Side-chain substitutions in a minibinder against a Burkholderiales c-type cytochrome

The site on this c-type cytochrome from Burkholderiales poses a problem of mixed chemistry. Aromatic, aliphatic and proline side chains lie among charged residues and exposed loop backbone, so a partner that covers the nonpolar surface must also accommodate polar groups that otherwise bond with water. The binding effects described here are computed estimates, as are the structures, and await experimental confirmation.

Target sequence: MNAHSRKQKGPARRSAVTLLWFVAALGASAFAQKTSPDAPKSVAACIGCHGAKGEGIATFPRLAGTGQAYLRAQLDAFGDGSRKNSIMQPIAQQLTAAQRTEVAQYFSQLPAPFLAADPVQPLPADGGAWLATRGRWSDDVPACVQCHGPGGRGVGAQFPPLAGLPAAYITEQLQAWKAGSRPPGPLALMTGIAQQLTETDITAVAAYYANLAKTPDAVPAKALPPKSRP

Starting minibinder sequence: SEPTMMERLVILMERLIADFKAKAGEEDMDALAELEKKLEKAEEKVEKAKNGGPEAKLEAQLAAEDLMTYIEKEMRERR

Each candidate is built from and compared with the template, the best design so far, and its mutations are carried forward only where stated. All mutations are in the 79-residue binder, and all residues numbered above 79 belong to the target.

The first candidate carries Leu12→Trp in helix 1, where leucine rests against target Phe159, Leu187 and Leu189. When this mutation is applied, binding should persist essentially unchanged. Tryptophan keeps those partners and also reaches Gln158 and Pro186, which suggests that the position has room for a larger hydrophobic group but gains little from it.

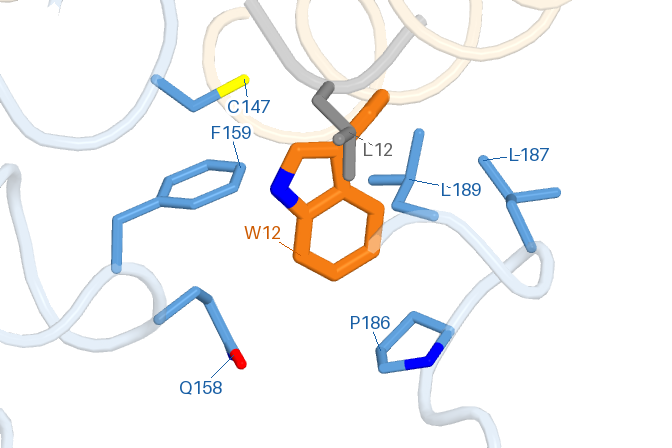
Leu12→Trp near target Phe159, Leu187 and Leu189, with the old side chain in gray, the new one in orange and target residues in blue. The close-ups each come from a single predicted structure, whose polar contacts are dashed; a bond that most other predictions lack is treated as absent in the text.

The next candidate combines Ile11→Trp in helix 1 with Leu58→Met and Leu62→Gln in helix 3. Only Ile11 has a steady partner, target Leu187. The models suggest that this set, when placed in the template, is unfavorable to binding. Trp11 still meets Leu187, but the binder changes position. The bulky ring may be responsible, although indirect effects from helix 3 cannot be excluded.

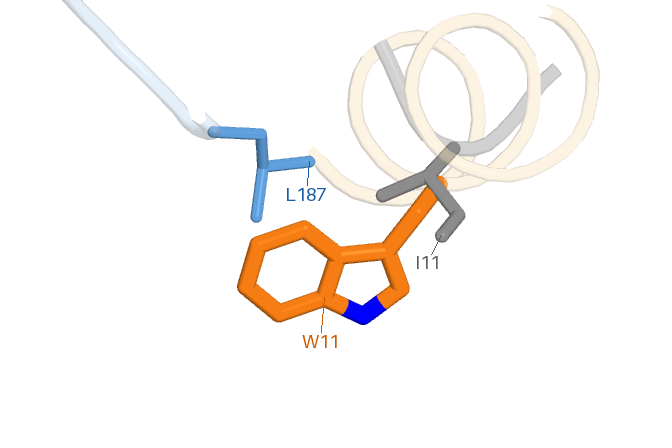
Ile11→Trp beside target Leu187.

Arg8→Trp replaces a helix 1 arginine that lies along target Leu187 and Leu189 and hydrogen-bonds to the Leu187 backbone. After this mutation, the binder is predicted to hold the target far more loosely than the template does. No reliable binding arrangement emerges. A rigid indole probably cannot reproduce arginine's flexible stem and polar tip.

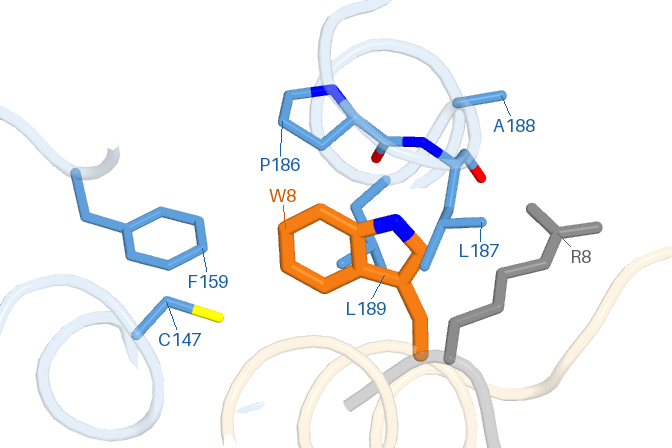
Arg8→Trp, overlaid on the template's pose, near target Leu187, Ala188 and Leu189.

Met5→Glu alters a helix 1 residue nestled among target Pro142, Leu189, Gly192 and Ile193. This variant shows greatly reduced binding in the models, and its placement becomes uncertain. The likely cause is the cost of stripping water from a carboxylate in largely nonpolar surroundings.

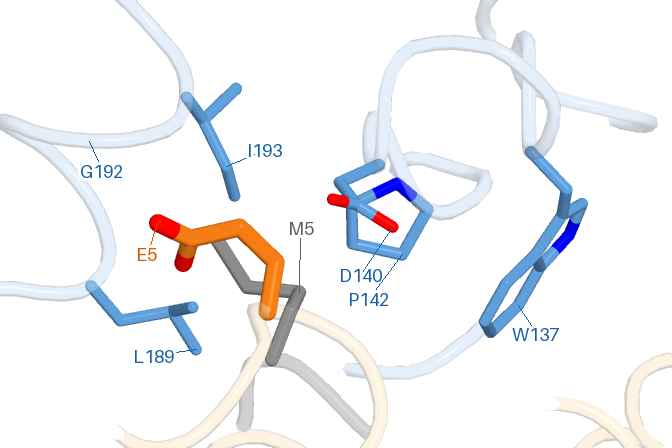
Met5→Glu among target Pro142, Leu189, Gly192 and Ile193.

Arg8→Tyr revisits the arginine beside target Leu187, together with Leu16→His, further along helix 1, where leucine covers Val155 and Phe159. Where these mutations are made, predicted affinity drops steeply. The complex is too uncertain to assign contacts. Losing arginine's reach and adding polarity at a hydrophobic contact could both contribute.

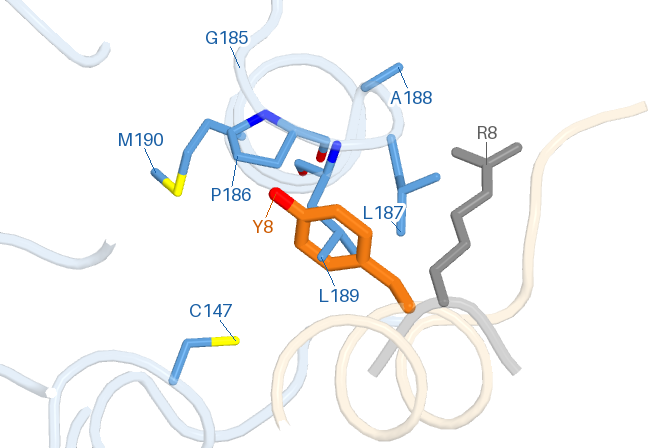
Arg8→Tyr, overlaid on the template's pose, near target Pro186, Leu187 and Leu189.

Another candidate joins Leu9→Arg in helix 1 to Glu65→Arg and Arg76→Val in helix 3. Leu9 sits against target Trp137, Pro142 and Gln146, Glu65 grazes Thr133, Arg134 and Gln146, and Arg76 lies near the similarly charged Arg153. The binder is modified at all three positions, and its computed affinity falls sharply, leaving no well-defined complex. Burying a charge at position 9 and placing another near Arg134 may outweigh any relief of repulsion at position 76.

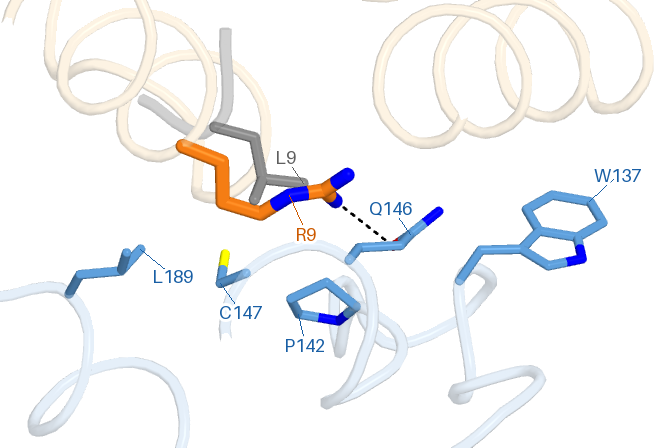
Leu9→Arg near target Trp137, Pro142 and Gln146.

Arg79→Gln changes the binder's C-terminal loop residue, which has no consistent target partner. When it is applied, binding is expected to strengthen, and this candidate becomes the template. Gln79 also lacks a steady partner, while the binder shifts and Arg8 loses its hydrogen bond to target Leu187. These contacts do not explain the gain.

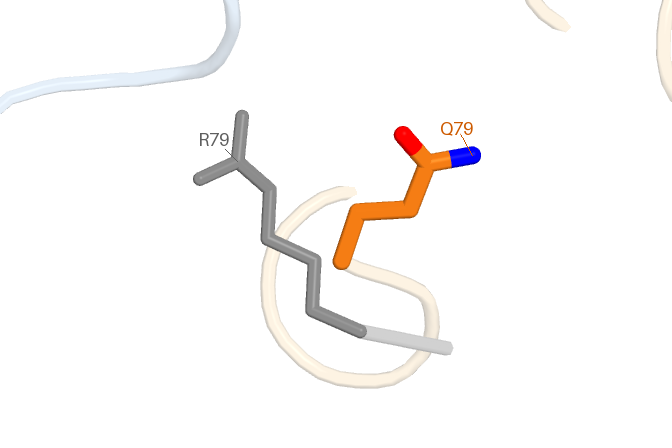
Arg79→Gln, with the earlier binder overlaid on the new pose and no target residue close enough to draw.

Gln61→Ile and Met68→Arg both fall in helix 3, where Gln61 leans on target Trp137 and Met68 on Gln146 and Cys147. In the template, this pair appears highly unfavorable to modelled binding. The binder cannot be placed with confidence. Branching at position 61 or charge at position 68 may fit poorly, but their effects are not separated.

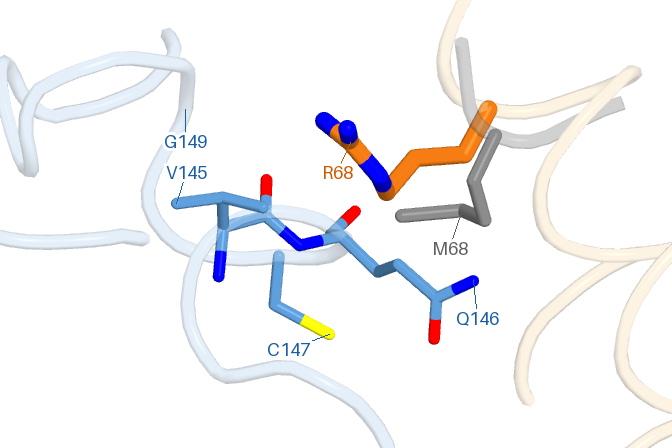
Met68→Arg, overlaid on the template's pose, near target Gln146 and Cys147.

Arg15→Leu in helix 1 and Met75→Tyr in helix 3 replace residues touching target Leu187 and Val155, respectively. After these mutations, the binder is expected to hold on more loosely than the template does. Tyr75 reaches Gly156 as well as Val155, and in a shifted pose Leu12 meets Leu187, but Leu15 has no steady contact. Leucine may be too short to stand in for arginine here.

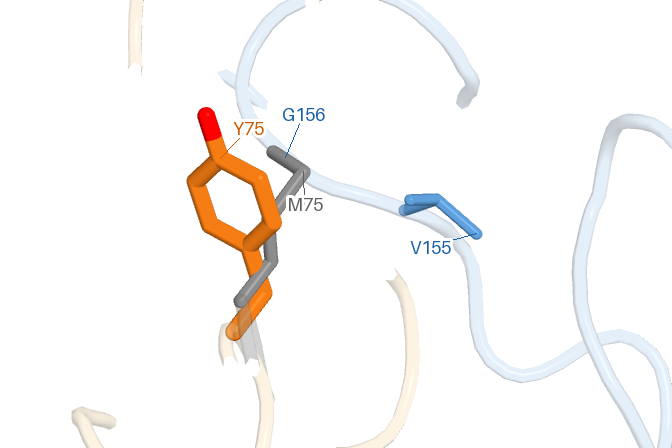
Met75→Tyr near target Val155 and Gly156, with the earlier binder overlaid on the new pose.

Asp19→Glu in helix 1 and Glu77→Lys in helix 3 alter residues that only brush target Gln158 and Lys227, respectively. The variant shows about the same predicted binding. Glu19 touches Gly156 and hydrogen-bonds to the Ala157 backbone, while Lys77 has no steady partner. Arg8 regains its bond to Leu187 as Arg15 leaves that residue. The added polar contacts may only repay the cost of displacing water.

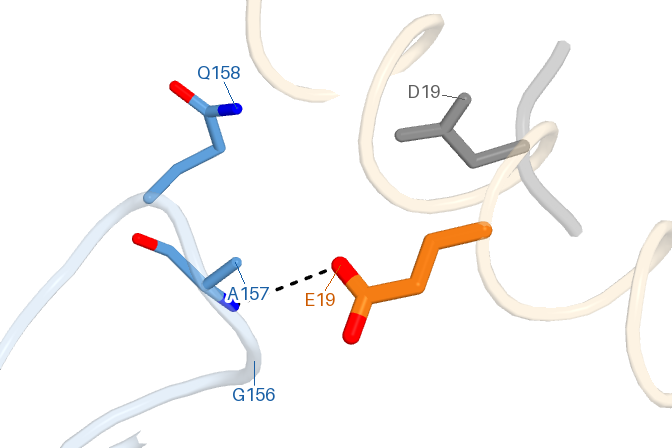
Asp19→Glu near target Gly156, Ala157 and Gln158.

Ile11→Leu changes a neighbor of target Leu187, and Glu72→Asp shortens a helix 3 residue lying against Pro150 and Val155. Where both are made, modelled affinity slips. Leu11 only skims Leu187, and Asp72 keeps Val155 but loses Pro150. Both mutations conserve chemistry, so shape and reach probably account for the loss.

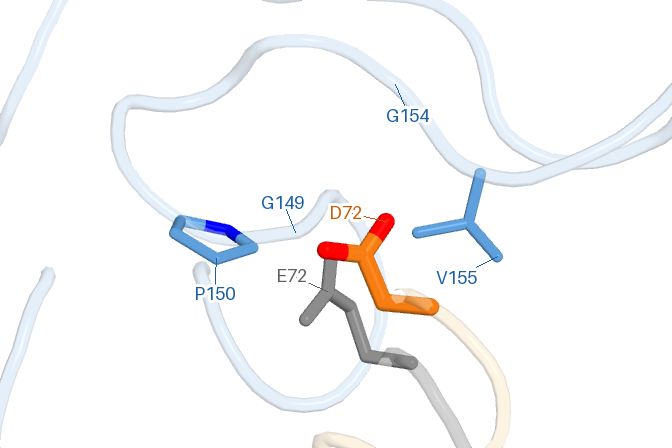
Glu72→Asp near target Pro150 and Val155.

Met68→Gln replaces the methionine against target Gln146 and Cys147. With this single modification, the binder's computed affinity falls. Gln68 stays against Gln146 and hydrogen-bonds to the backbone of Val145 and Gln146, but no longer covers Cys147. The new bonds apparently do not compensate for methionine's nonpolar packing.

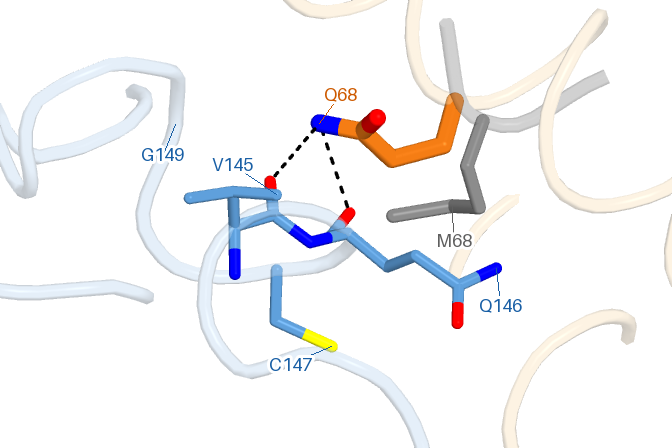
Met68→Gln near target Val145, Gln146 and Cys147.

Arg15→Ile and Gln61→Phe change residues resting on target Leu187 and Trp137, respectively. When they are applied, binding is predicted to weaken greatly. Phe61 still meets Trp137, but the binder shifts, Ile15 makes no steady contact and Glu65 leaves Gln146. As with leucine, a shorter residue at position 15 loses Leu187, and the ring at position 61 may add crowding.

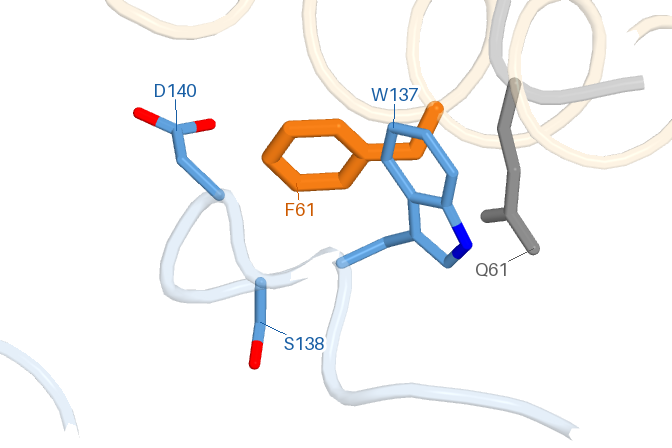
Gln61→Phe near target Trp137, Ser138 and Asp140.

Ala64→Ile, Arg76→Leu and Glu77→Leu all lie in helix 3. In the template, Ala64 and Arg76 lack steady partners and Glu77 grazes target Lys227. The models suggest that this combination is highly favorable to binding, and it becomes the template. Ile64 reaches Trp137, Leu76 lies against Pro150 and Arg153, and Leu77 brushes Lys227 and Ser228. Arg8 also bonds to the backbone of Leu187 and Ala188. Added nonpolar packing and removal of a positive charge near Arg153 plausibly help, although no single mutation can be credited.

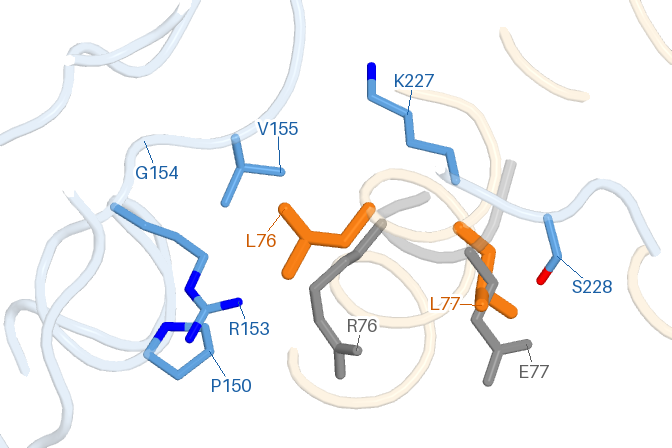
Arg76→Leu and Glu77→Leu near target Pro150, Arg153, Lys227 and Ser228.

Leu9→Ile, Arg15→Met and Leu76→Asp come next. Leu9 contacts target Trp137, Pro142 and Leu189, Arg15 contacts Leu187, and Leu76 contacts Pro150 and Arg153. After these mutations, the modelled binder holds on more loosely than the template does. Ile9 loses Leu189, Met15 and Asp76 keep only glancing contacts, and Arg8 loses its bonds to the target backbone. Any attraction between Asp76 and Arg153 seems insufficient to offset these losses.

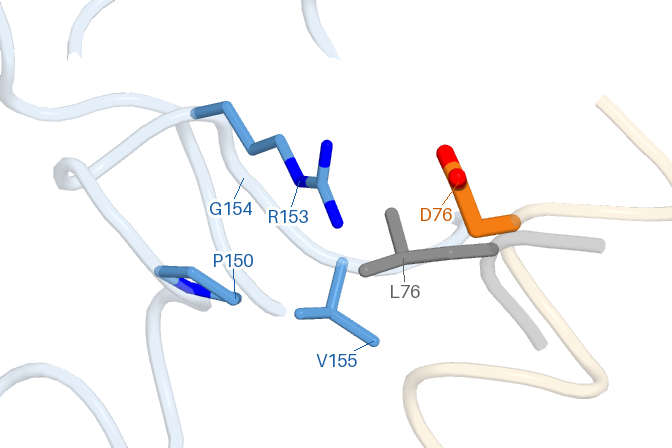
Leu76→Asp near target Pro150 and Arg153.

Met5→Asn replaces a methionine now bordered by target Asp140, Pro142, Leu189 and Gly192. The variant shows reduced binding in the models. Asn5 hydrogen-bonds to Asp140 and Gly192 but leaves Pro142, and Leu12 loses Leu189. Together with the glutamate result, this suggests that position 5 benefits more from nonpolar bulk than from polar bonding.

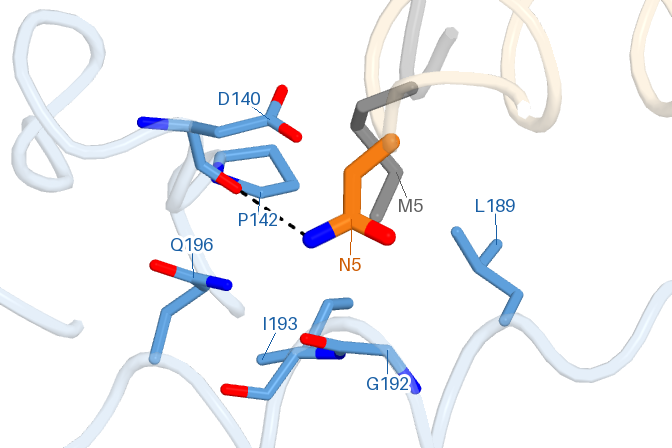
Met5→Asn near target Asp140, Pro142, Leu189 and Gly192.

Met6→Leu and Arg8→Gln in helix 1 are paired with Glu27→Tyr in helix 2. Met6 touches target Trp137, Arg8 bonds to Leu187 and Ala188, and Glu27 has no steady partner. Where these mutations are made, predicted affinity drops sharply. Gln8 keeps only the Leu187 hydrogen bond, Leu6 scarcely reaches Trp137, and Tyr27 brushes Arg229 and Pro230. Glu72 also loses its bond to the Cys147 backbone. The shorter helix 1 side chains may seat the binder less well.

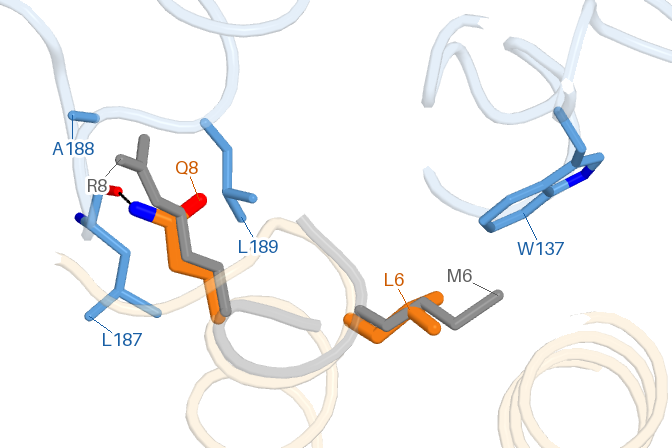
Arg8→Gln and Met6→Leu near target Trp137, Leu187 and Ala188.

Ile71→Trp and Glu72→Thr alter neighbors in helix 3. Ile71 has no steady contact, whereas Glu72 lies against target Gln146, Cys147 and Val155 and bonds to the Cys147 backbone. The binder is modified at both positions, and its computed affinity rises, making this candidate the template. Trp71 grazes Val155, Thr72 only lightly touches the surface around Gln146 and Pro150, and binder Thr69 gains a hydrogen bond to Gln146. That bond, or removal of a partly buried charge, may help, but the contacts offer no clear explanation.

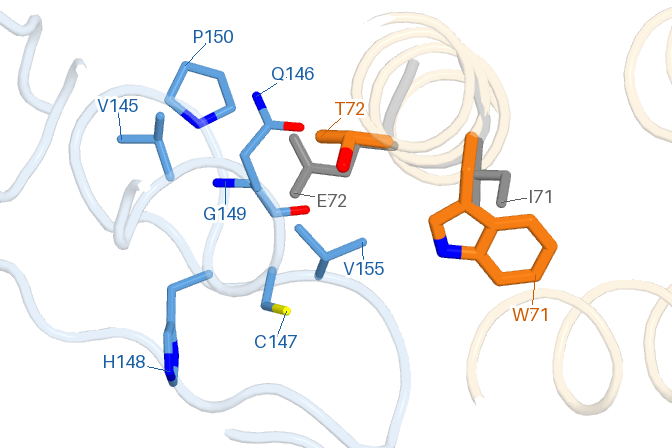
Glu72→Thr and Ile71→Trp near target Gln146, Cys147, Pro150 and Val155.

This last template is the best design of the series and is predicted to bind far better than the start, with a confidently modelled interface. It carries Ala64→Ile, Ile71→Trp, Glu72→Thr, Arg76→Leu, Glu77→Leu and Arg79→Gln.

Final sequence: SEPTMMERLVILMERLIADFKAKAGEEDMDALAELEKKLEKAEEKVEKAKNGGPEAKLEAQLAIEDLMTYWTKEMLLRQ

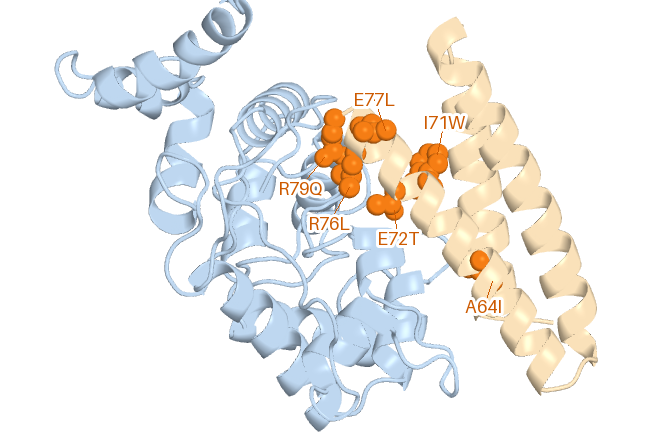
The whole final complex, with the target in pale blue, the binder in pale orange and side chains that differ from the start as orange spheres.

The predictions favor a hydrophobic face on binder helix 1, with Met5, Met6, Leu9, Ile11, Leu12 and Leu16 covering target Trp137, Pro142, Phe159, Leu187 and Leu189. Position 12 also tolerates tryptophan. Long arginine side chains appear to suit position 8, which bonds to the backbone of Leu187 and Ala188, and position 15, which reaches Leu187. On helix 3, the favored design places Gln61 and Glu65 against Trp137, methionine at position 68 against Gln146, Met75 on Val155, and an uncharged leucine at position 76 beside Pro150 and Arg153. Tryptophan and threonine are favored as a pair at positions 71 and 72, while Thr69 and Gln79 supply hydrogen bonds to Gln146 and the Gly156 backbone.

The clearest things to avoid, judged from single mutations, are polar replacements for Met5 or Met68, even those that add hydrogen bonds, and tryptophan at position 8. With less certainty, the combined mutations also argue against charge at positions 9 and 68, shorter side chains at positions 8 and 15, and bulky hydrophobic replacements for Gln61.